# Editing a minibinder against a Triticum urartu FAR1 domain-containing protein

Target: MFKPYVGMKFGSLAEAYDFYNTYSWVLGFSIRNGDNFVNVKDIQTMQEYKCQCSGINKNAIRSTTRCGCKAELRVHLNDCGEWYVKSFKEEHN

Starting binder: DEEERNEQFREALEAMIETLKELGDDEEGAKKALEALKNLSPDDAREFFKRITKALKRYFESGKSIKELSKEERLEVLREFEKILEKRNQ

Structure prediction before any mutation:
Amino acid sequence: MFKPYVGMKFGSLAEAYDFYNTYSWVLGFSIRNGDNFVNVKDIQTMQEYKCQCSGINKNAIRSTTRCGCKAELRVHLNDCGEWYVKSFKEEHN
Amino acid sequence: DEEERNEQFREALEAMIETLKELGDDEEGAKKALEALKNLSPDDAREFFKRITKALKRYFESGKSIKELSKEERLEVLREFEKILEKRNQ
Repeated sequence: MFKPYVGMKFGSLAEAYDFYNTYSWVLGFSIRNGDNFVNVKDIQTMQEYKCQCSGINKNAIRSTTRCGCKAELRVHLNDCGEWYVKSFKEEHN
Repeated sequence: DEEERNEQFREALEAMIETLKELGDDEEGAKKALEALKNLSPDDAREFFKRITKALKRYFESGKSIKELSKEERLEVLREFEKILEKRNQ
């Protein structure tokens, strides 16, 4: 079974997204953007992807849109211009 | 390393097709696609993954998992695999 692993590298953020989105799609959950970080040079250096049902959604009715899913992928941009998996939380619903 | 990563891309492609095969969607077409994927180099598998995810973008963004797609939608997904694999064979 394929899955992300810490240190896995991608040539772009889009490639990282597509890989994690495929992972979620096969396993039966959907993802959304979580936190991100843009440095002082206006370069995005971090992106988090989370299960659609995870956490608290400020615009959602709490009882109907939260499932407690903890699935998460966090990717960072390194000094070589490569995106890599910094952390991966495998648990999902 | 890049070989391990690129093998993950092949496995992702195989997982999508295997899931469709298990749901009973065009078993023969799925089997042919799986055989073609086994013959790709790691770099070709990464390139194919890039092309197929672009072709399937609307399904990825639908909010539905692969098992939640309609049968018609799942057959359309298999058609996209066939198109890209046929272009490579030409």

All structures and outcomes here are model predictions, untested by experiment.

## Design 1: M16F

Does M16F weaken or strengthen predicted binding relative to the parent, the best binder so far?

Prediction: It weakens it greatly, so the edit is dropped. M16, in the binder's first helix, rests against target T22 and W25. F16 trades T22 for V26, suggesting that a rigid ring fits this space poorly.

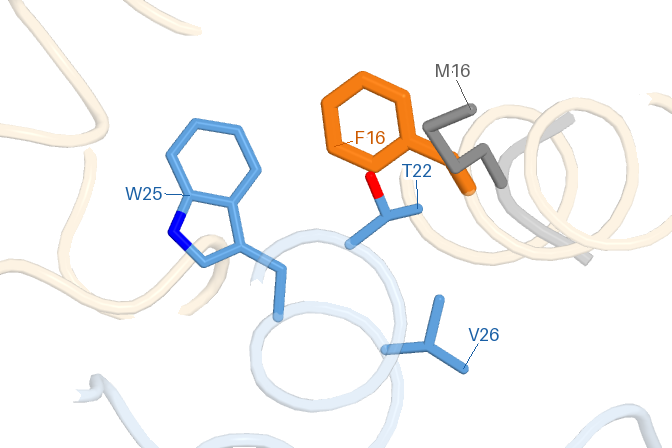
M16F beside target T22, W25 and V26, with the old side chain gray, the new one orange and target residues blue. The close-ups each come from a single predicted structure, whose polar contacts are dashed; the description keeps to bonds found in a majority of the models.

## Design 2: Q8S

Give a verdict on Q8S: tighter, looser or the same predicted binding?

Prediction: About the same; the parent stays. In helix 1, Q8 touches target F2, M8 and F19 and hydrogen-bonds to the K3 backbone. Serine keeps only F19, so glutamine's reach appears dispensable.

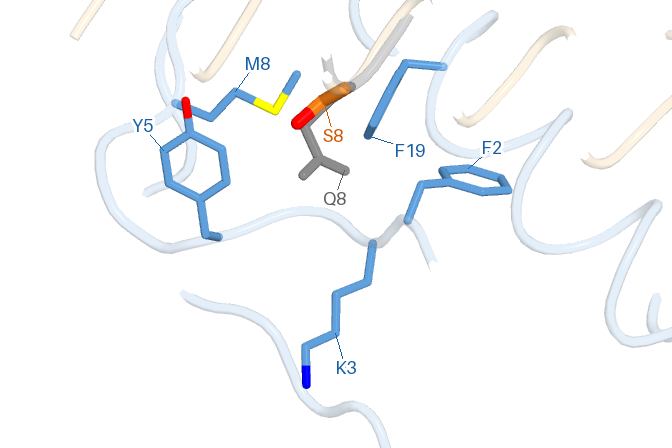
Q8S with target F2, K3, M8 and F19.

## Design 3: R5A+F9Y

Does R5A+F9Y compromise predicted binding?

Prediction: Yes, and the pair is discarded. In helix 1, alanine gives up R5's packing on target M8 and hydrogen bond to the K9 backbone. Tyrosine keeps target F19 but exchanges F9's packing on F10 and E15 for a hydrogen bond to E15. Either edit could be responsible.

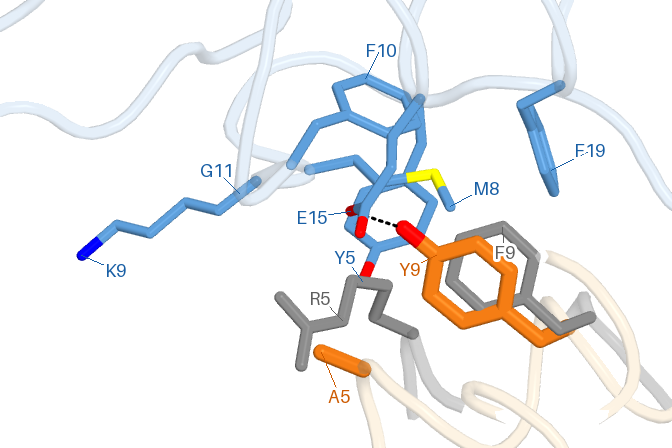
R5A+F9Y with target M8, K9, F10, E15 and F19.

## Design 4: R5K+E61Q

Does R5K+E61Q improve predicted recognition of the target?

Prediction: No, recognition worsens, and the parent stands. Lysine preserves the charge but only grazes target K9, losing arginine's contacts, and binder Q8's hydrogen bond also disappears. Position 61, in helix 3, has no lasting target contact either way, making R5K the likelier cause.

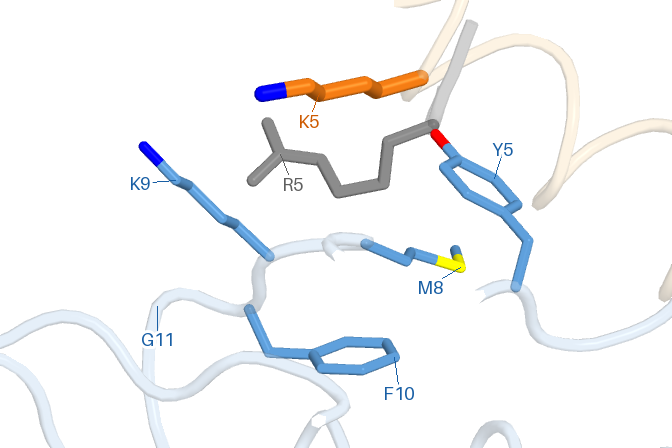
R5K with target M8 and K9.

## Design 5: Q8M+R46I

Does Q8M+R46I weaken or strengthen predicted binding?

Prediction: Neither; it is roughly steady, and the edits are set aside. Methionine loses the hydrogen bond to target K3 but adds packing on Y5. In helix 3, isoleucine removes R46's salt bridge to target E15. Binder R5 now pairs with E15, possibly compensating.

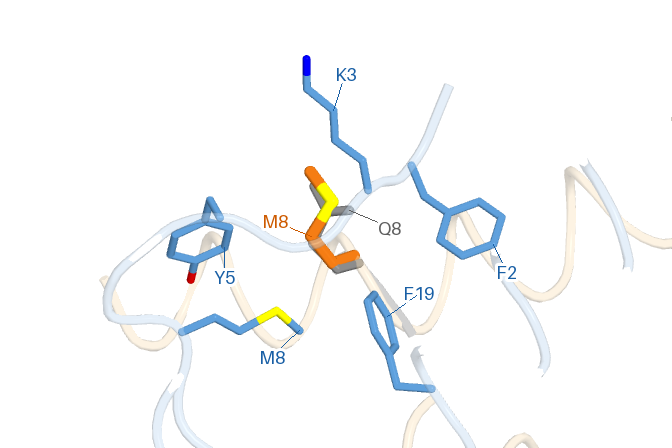
Q8M with target F2, K3, Y5, M8 and F19.

## Design 6: Q8P

What is the predicted verdict on Q8P: tighter, looser or the same?

Prediction: Tighter, and this becomes the parent. Proline retains target M8 and F19 while releasing F2 and K3. Contacts alone do not explain the gain; its compact, rigid ring may shape helix 1 in a way serine and methionine cannot.

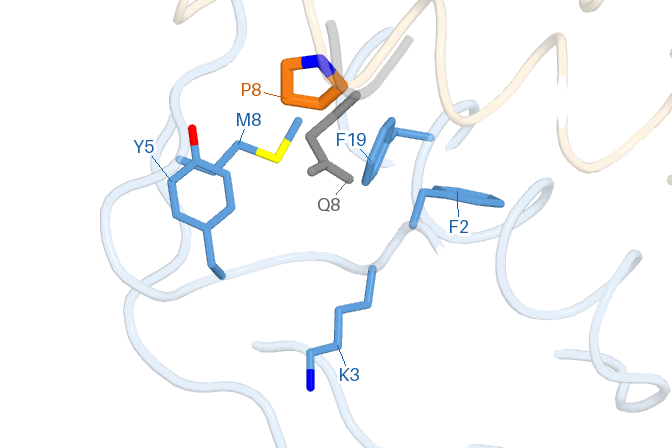
Q8P with target F2, K3, M8 and F19.

## Design 7: R5E

Tell me if R5E compromises predicted binding.

Prediction: No, binding is essentially intact, though the edit is not kept. In the new parent, R5 forms a salt bridge with target E82, whereas glutamate finds no stable partner. Arginine thus seems optional here, whatever it contributed before Q8P.

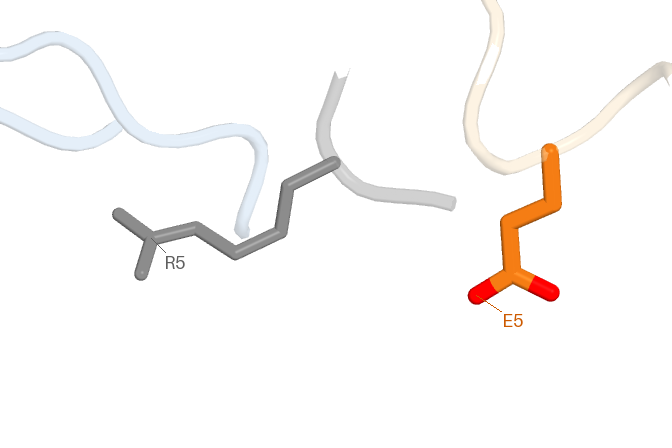
R5E, with the old binder overlaid on the new pose and no target residue near enough to draw.

## Design 8: F9D+E11K

Does F9D+E11K confer better predicted recognition?

Prediction: No, recognition worsens sharply, and both edits are dropped. F9 nestles against target M8, F10, E15 and F19. Aspartate loses all of these and puts a negative charge near a largely nonpolar patch. Position 11, also in helix 1, touches target F2 with either residue, so F9D probably does the damage.

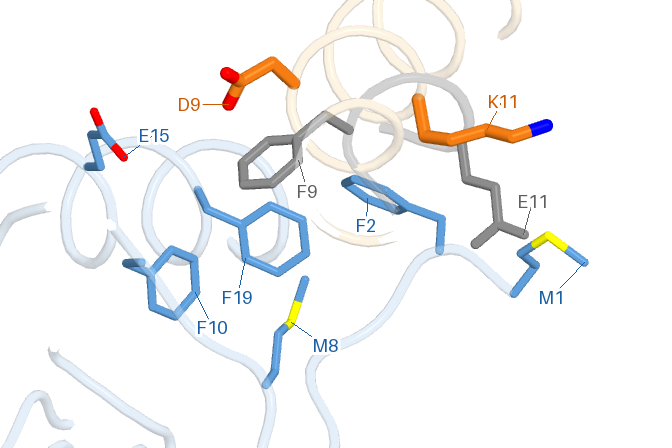
F9D+E11K with target F2, M8, F10, E15 and F19.

## Design 9: I66M

Is I66M predicted to weaken or strengthen binding?

Prediction: Neither; the parent remains. Loop residue I66 lies against target W25, and their backbones share a hydrogen bond. Methionine preserves both interactions and reaches V26, but that extra contact brings no clear benefit.

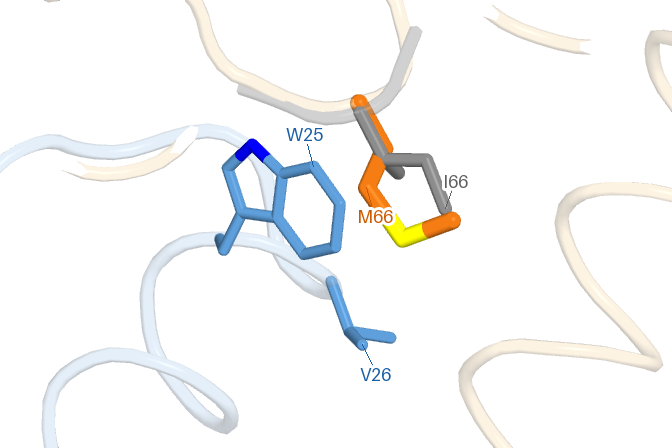
I66M with target W25 and V26.

## Design 10: T53Q+I66L

Give a verdict on T53Q+I66L: is predicted binding tighter, looser or the same?

Prediction: Tighter, and both edits carry forward. Position 53, in helix 3, still packs against target D18, but the longer glutamine hydrogen-bonds to T22 instead of D18. Leucine keeps the W25 interactions and adds V26, as methionine did without benefit. Neither edit can be credited alone.

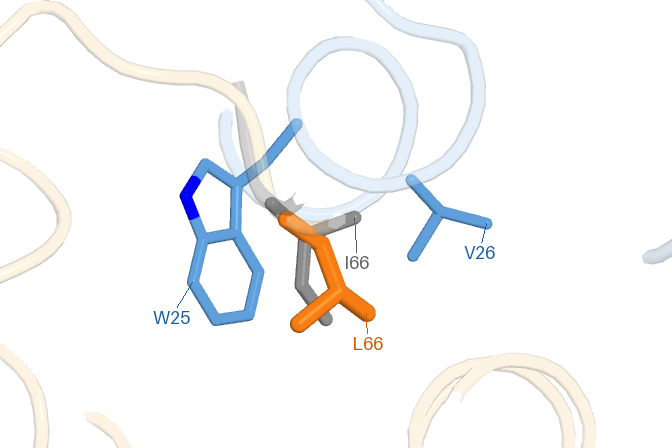
I66L with target W25 and V26.

## Design 11: A15D+L56I

Does A15D+L56I compromise predicted binding?

Prediction: Yes, severely, so the parent stays. In helix 1, aspartate keeps alanine's contact with target F2, adding M1 and a hydrogen bond to the F2 backbone. Position 56, in helix 3, still meets target W25. These contacts do not explain the loss; burying a charge or placing a beta-branched residue in the helix might.

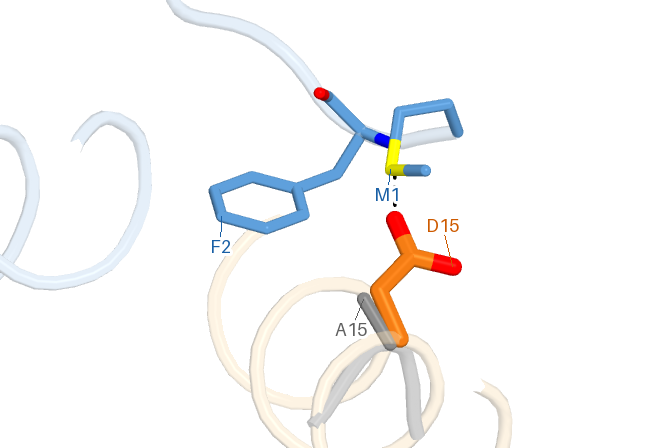
A15D with target M1 and F2.

## Design 12: M16I+P42G

Does M16I+P42G improve predicted recognition?

Prediction: Yes, and it becomes the parent. Isoleucine holds target T22 and W25, as methionine did and phenylalanine did not, while binder F9 picks up target M8. Position 42, in helix 3, makes no steady target contact before or after. A snugger fit at 16 is plausible, but glycine could act indirectly.

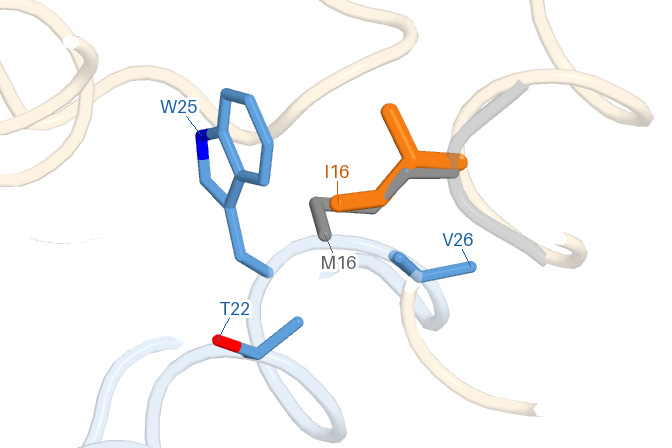
M16I with target T22, W25 and V26.

## Design 13: A12L+A15D

Does A12L+A15D weaken or strengthen predicted binding?

Prediction: Neither, and the pair is left behind. In helix 1, leucine swaps alanine's contact with target F2 for F19, T22 and Y23, while binder I16 loses T22. D15 again reaches target M1 and the F2 backbone. Its tolerance here casts suspicion on L56I in design 11, although the parent differs and L12 might mask a cost.

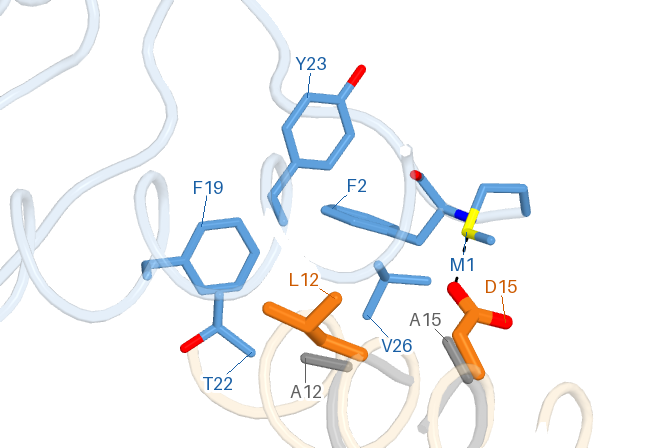
A12L+A15D with target M1, F2, F19, T22 and Y23.

## Design 14: Q53V+Y59F

Is predicted binding tighter, looser or the same with Q53V+Y59F?

Prediction: Much the same; the parent is retained. Valine stays against target D18 but cannot hydrogen-bond to T22, suggesting that this bond is not essential. Position 59, also in helix 3, only brushes target W25, with or without its hydroxyl.

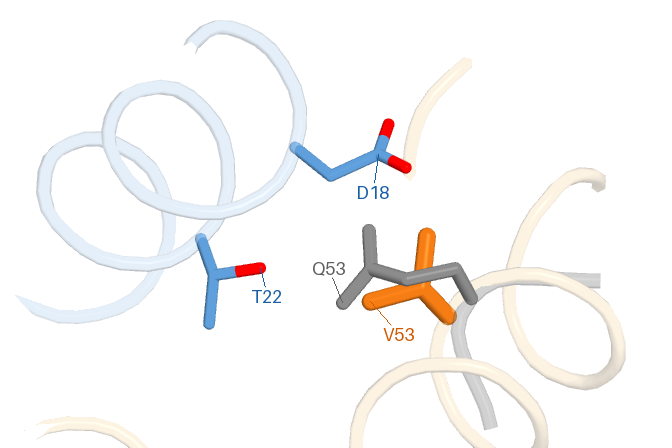
Q53V with target D18 and T22.

## Design 15: A12L+F60L

Tell me if A12L+F60L compromises predicted binding.

Prediction: No, binding holds about level, and the parent is unchanged. L12 keeps target F2 and adds F19, T22 and Y23. In helix 3, L60 preserves F60's contact with target W25 and adds T22. However, binder I16 loses T22 and L69 loses W25, so packing may simply be redistributed.

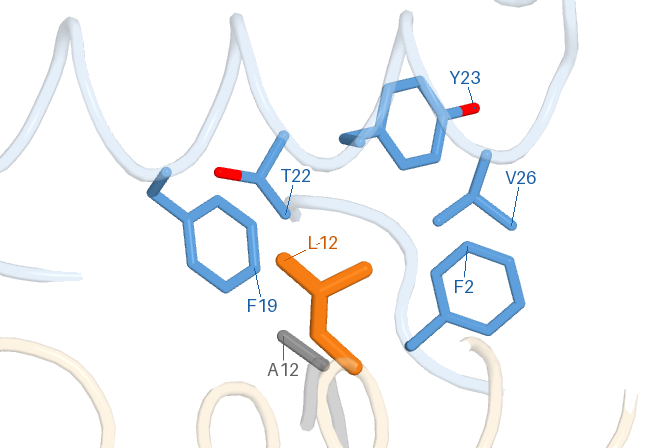
A12L with target F2, F19, T22 and Y23.

## Design 16: F9N+A12L

Does F9N+A12L confer improved predicted recognition?

Prediction: No, recognition worsens, and the pair is rejected. L12 packs as in design 15, but the small, polar N9 leaves target M8, F10 and E15 and only skims F19. Since A12L was tolerated in its other pairings, losing the phenylalanine is the likely cause.

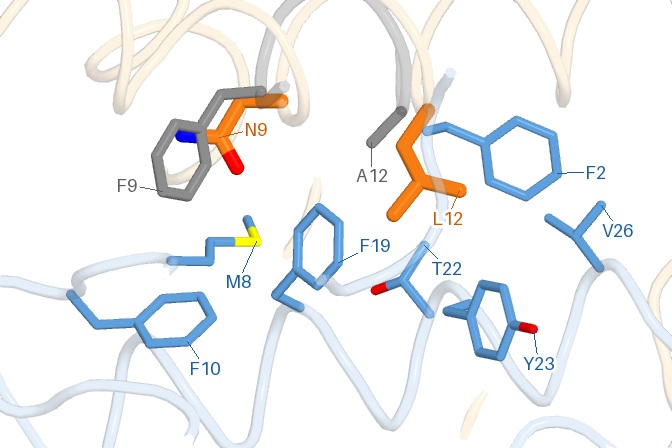
F9N+A12L with target F2, M8, F10, F19, T22 and Y23.

## The final binder

Design 12 is the best overall, carrying Q8P+M16I+P42G+T53Q+I66L. It has a confidently modelled interface and is predicted to bind far better than the start.

Final binder: DEEERNEPFREALEAIIETLKELGDDEEGAKKALEALKNLSGDDAREFFKRIQKALKRYFESGKSLKELSKEERLEVLREFEKILEKRNQ

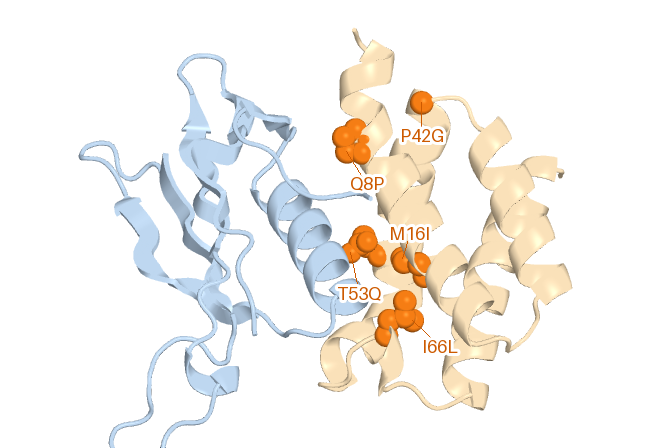
The final complex, with the target pale blue, the binder pale orange and side chains changed from the start as orange spheres.

## What this target wants

The predictions favor nonpolar coverage of the target's helical face around F19, T22 and W25. Binder F9 appears central, covering target M8, F10, E15 and F19; every pair that replaces it with a more polar residue fares worse. Beside it, proline is the favored residue among those tried at 8.

Target W25 is surrounded by binder I16, L56, F60, L66 and L69, with backbone hydrogen bonds from K64 and L66. The predictions favor an aliphatic side chain at 16, avoiding phenylalanine, and suggest caution with isoleucine at 56. Positions 60 and 66 accept other hydrophobic residues. Binder F49, never edited, spans target D18, F19 and T22.

The salt bridges of binder R5 and R46 and the hydrogen bond of Q53 each look expendable in at least one setting. Overall, the predictions favor well-fitted hydrophobic side chains, and extra contacts alone are no assurance of improvement.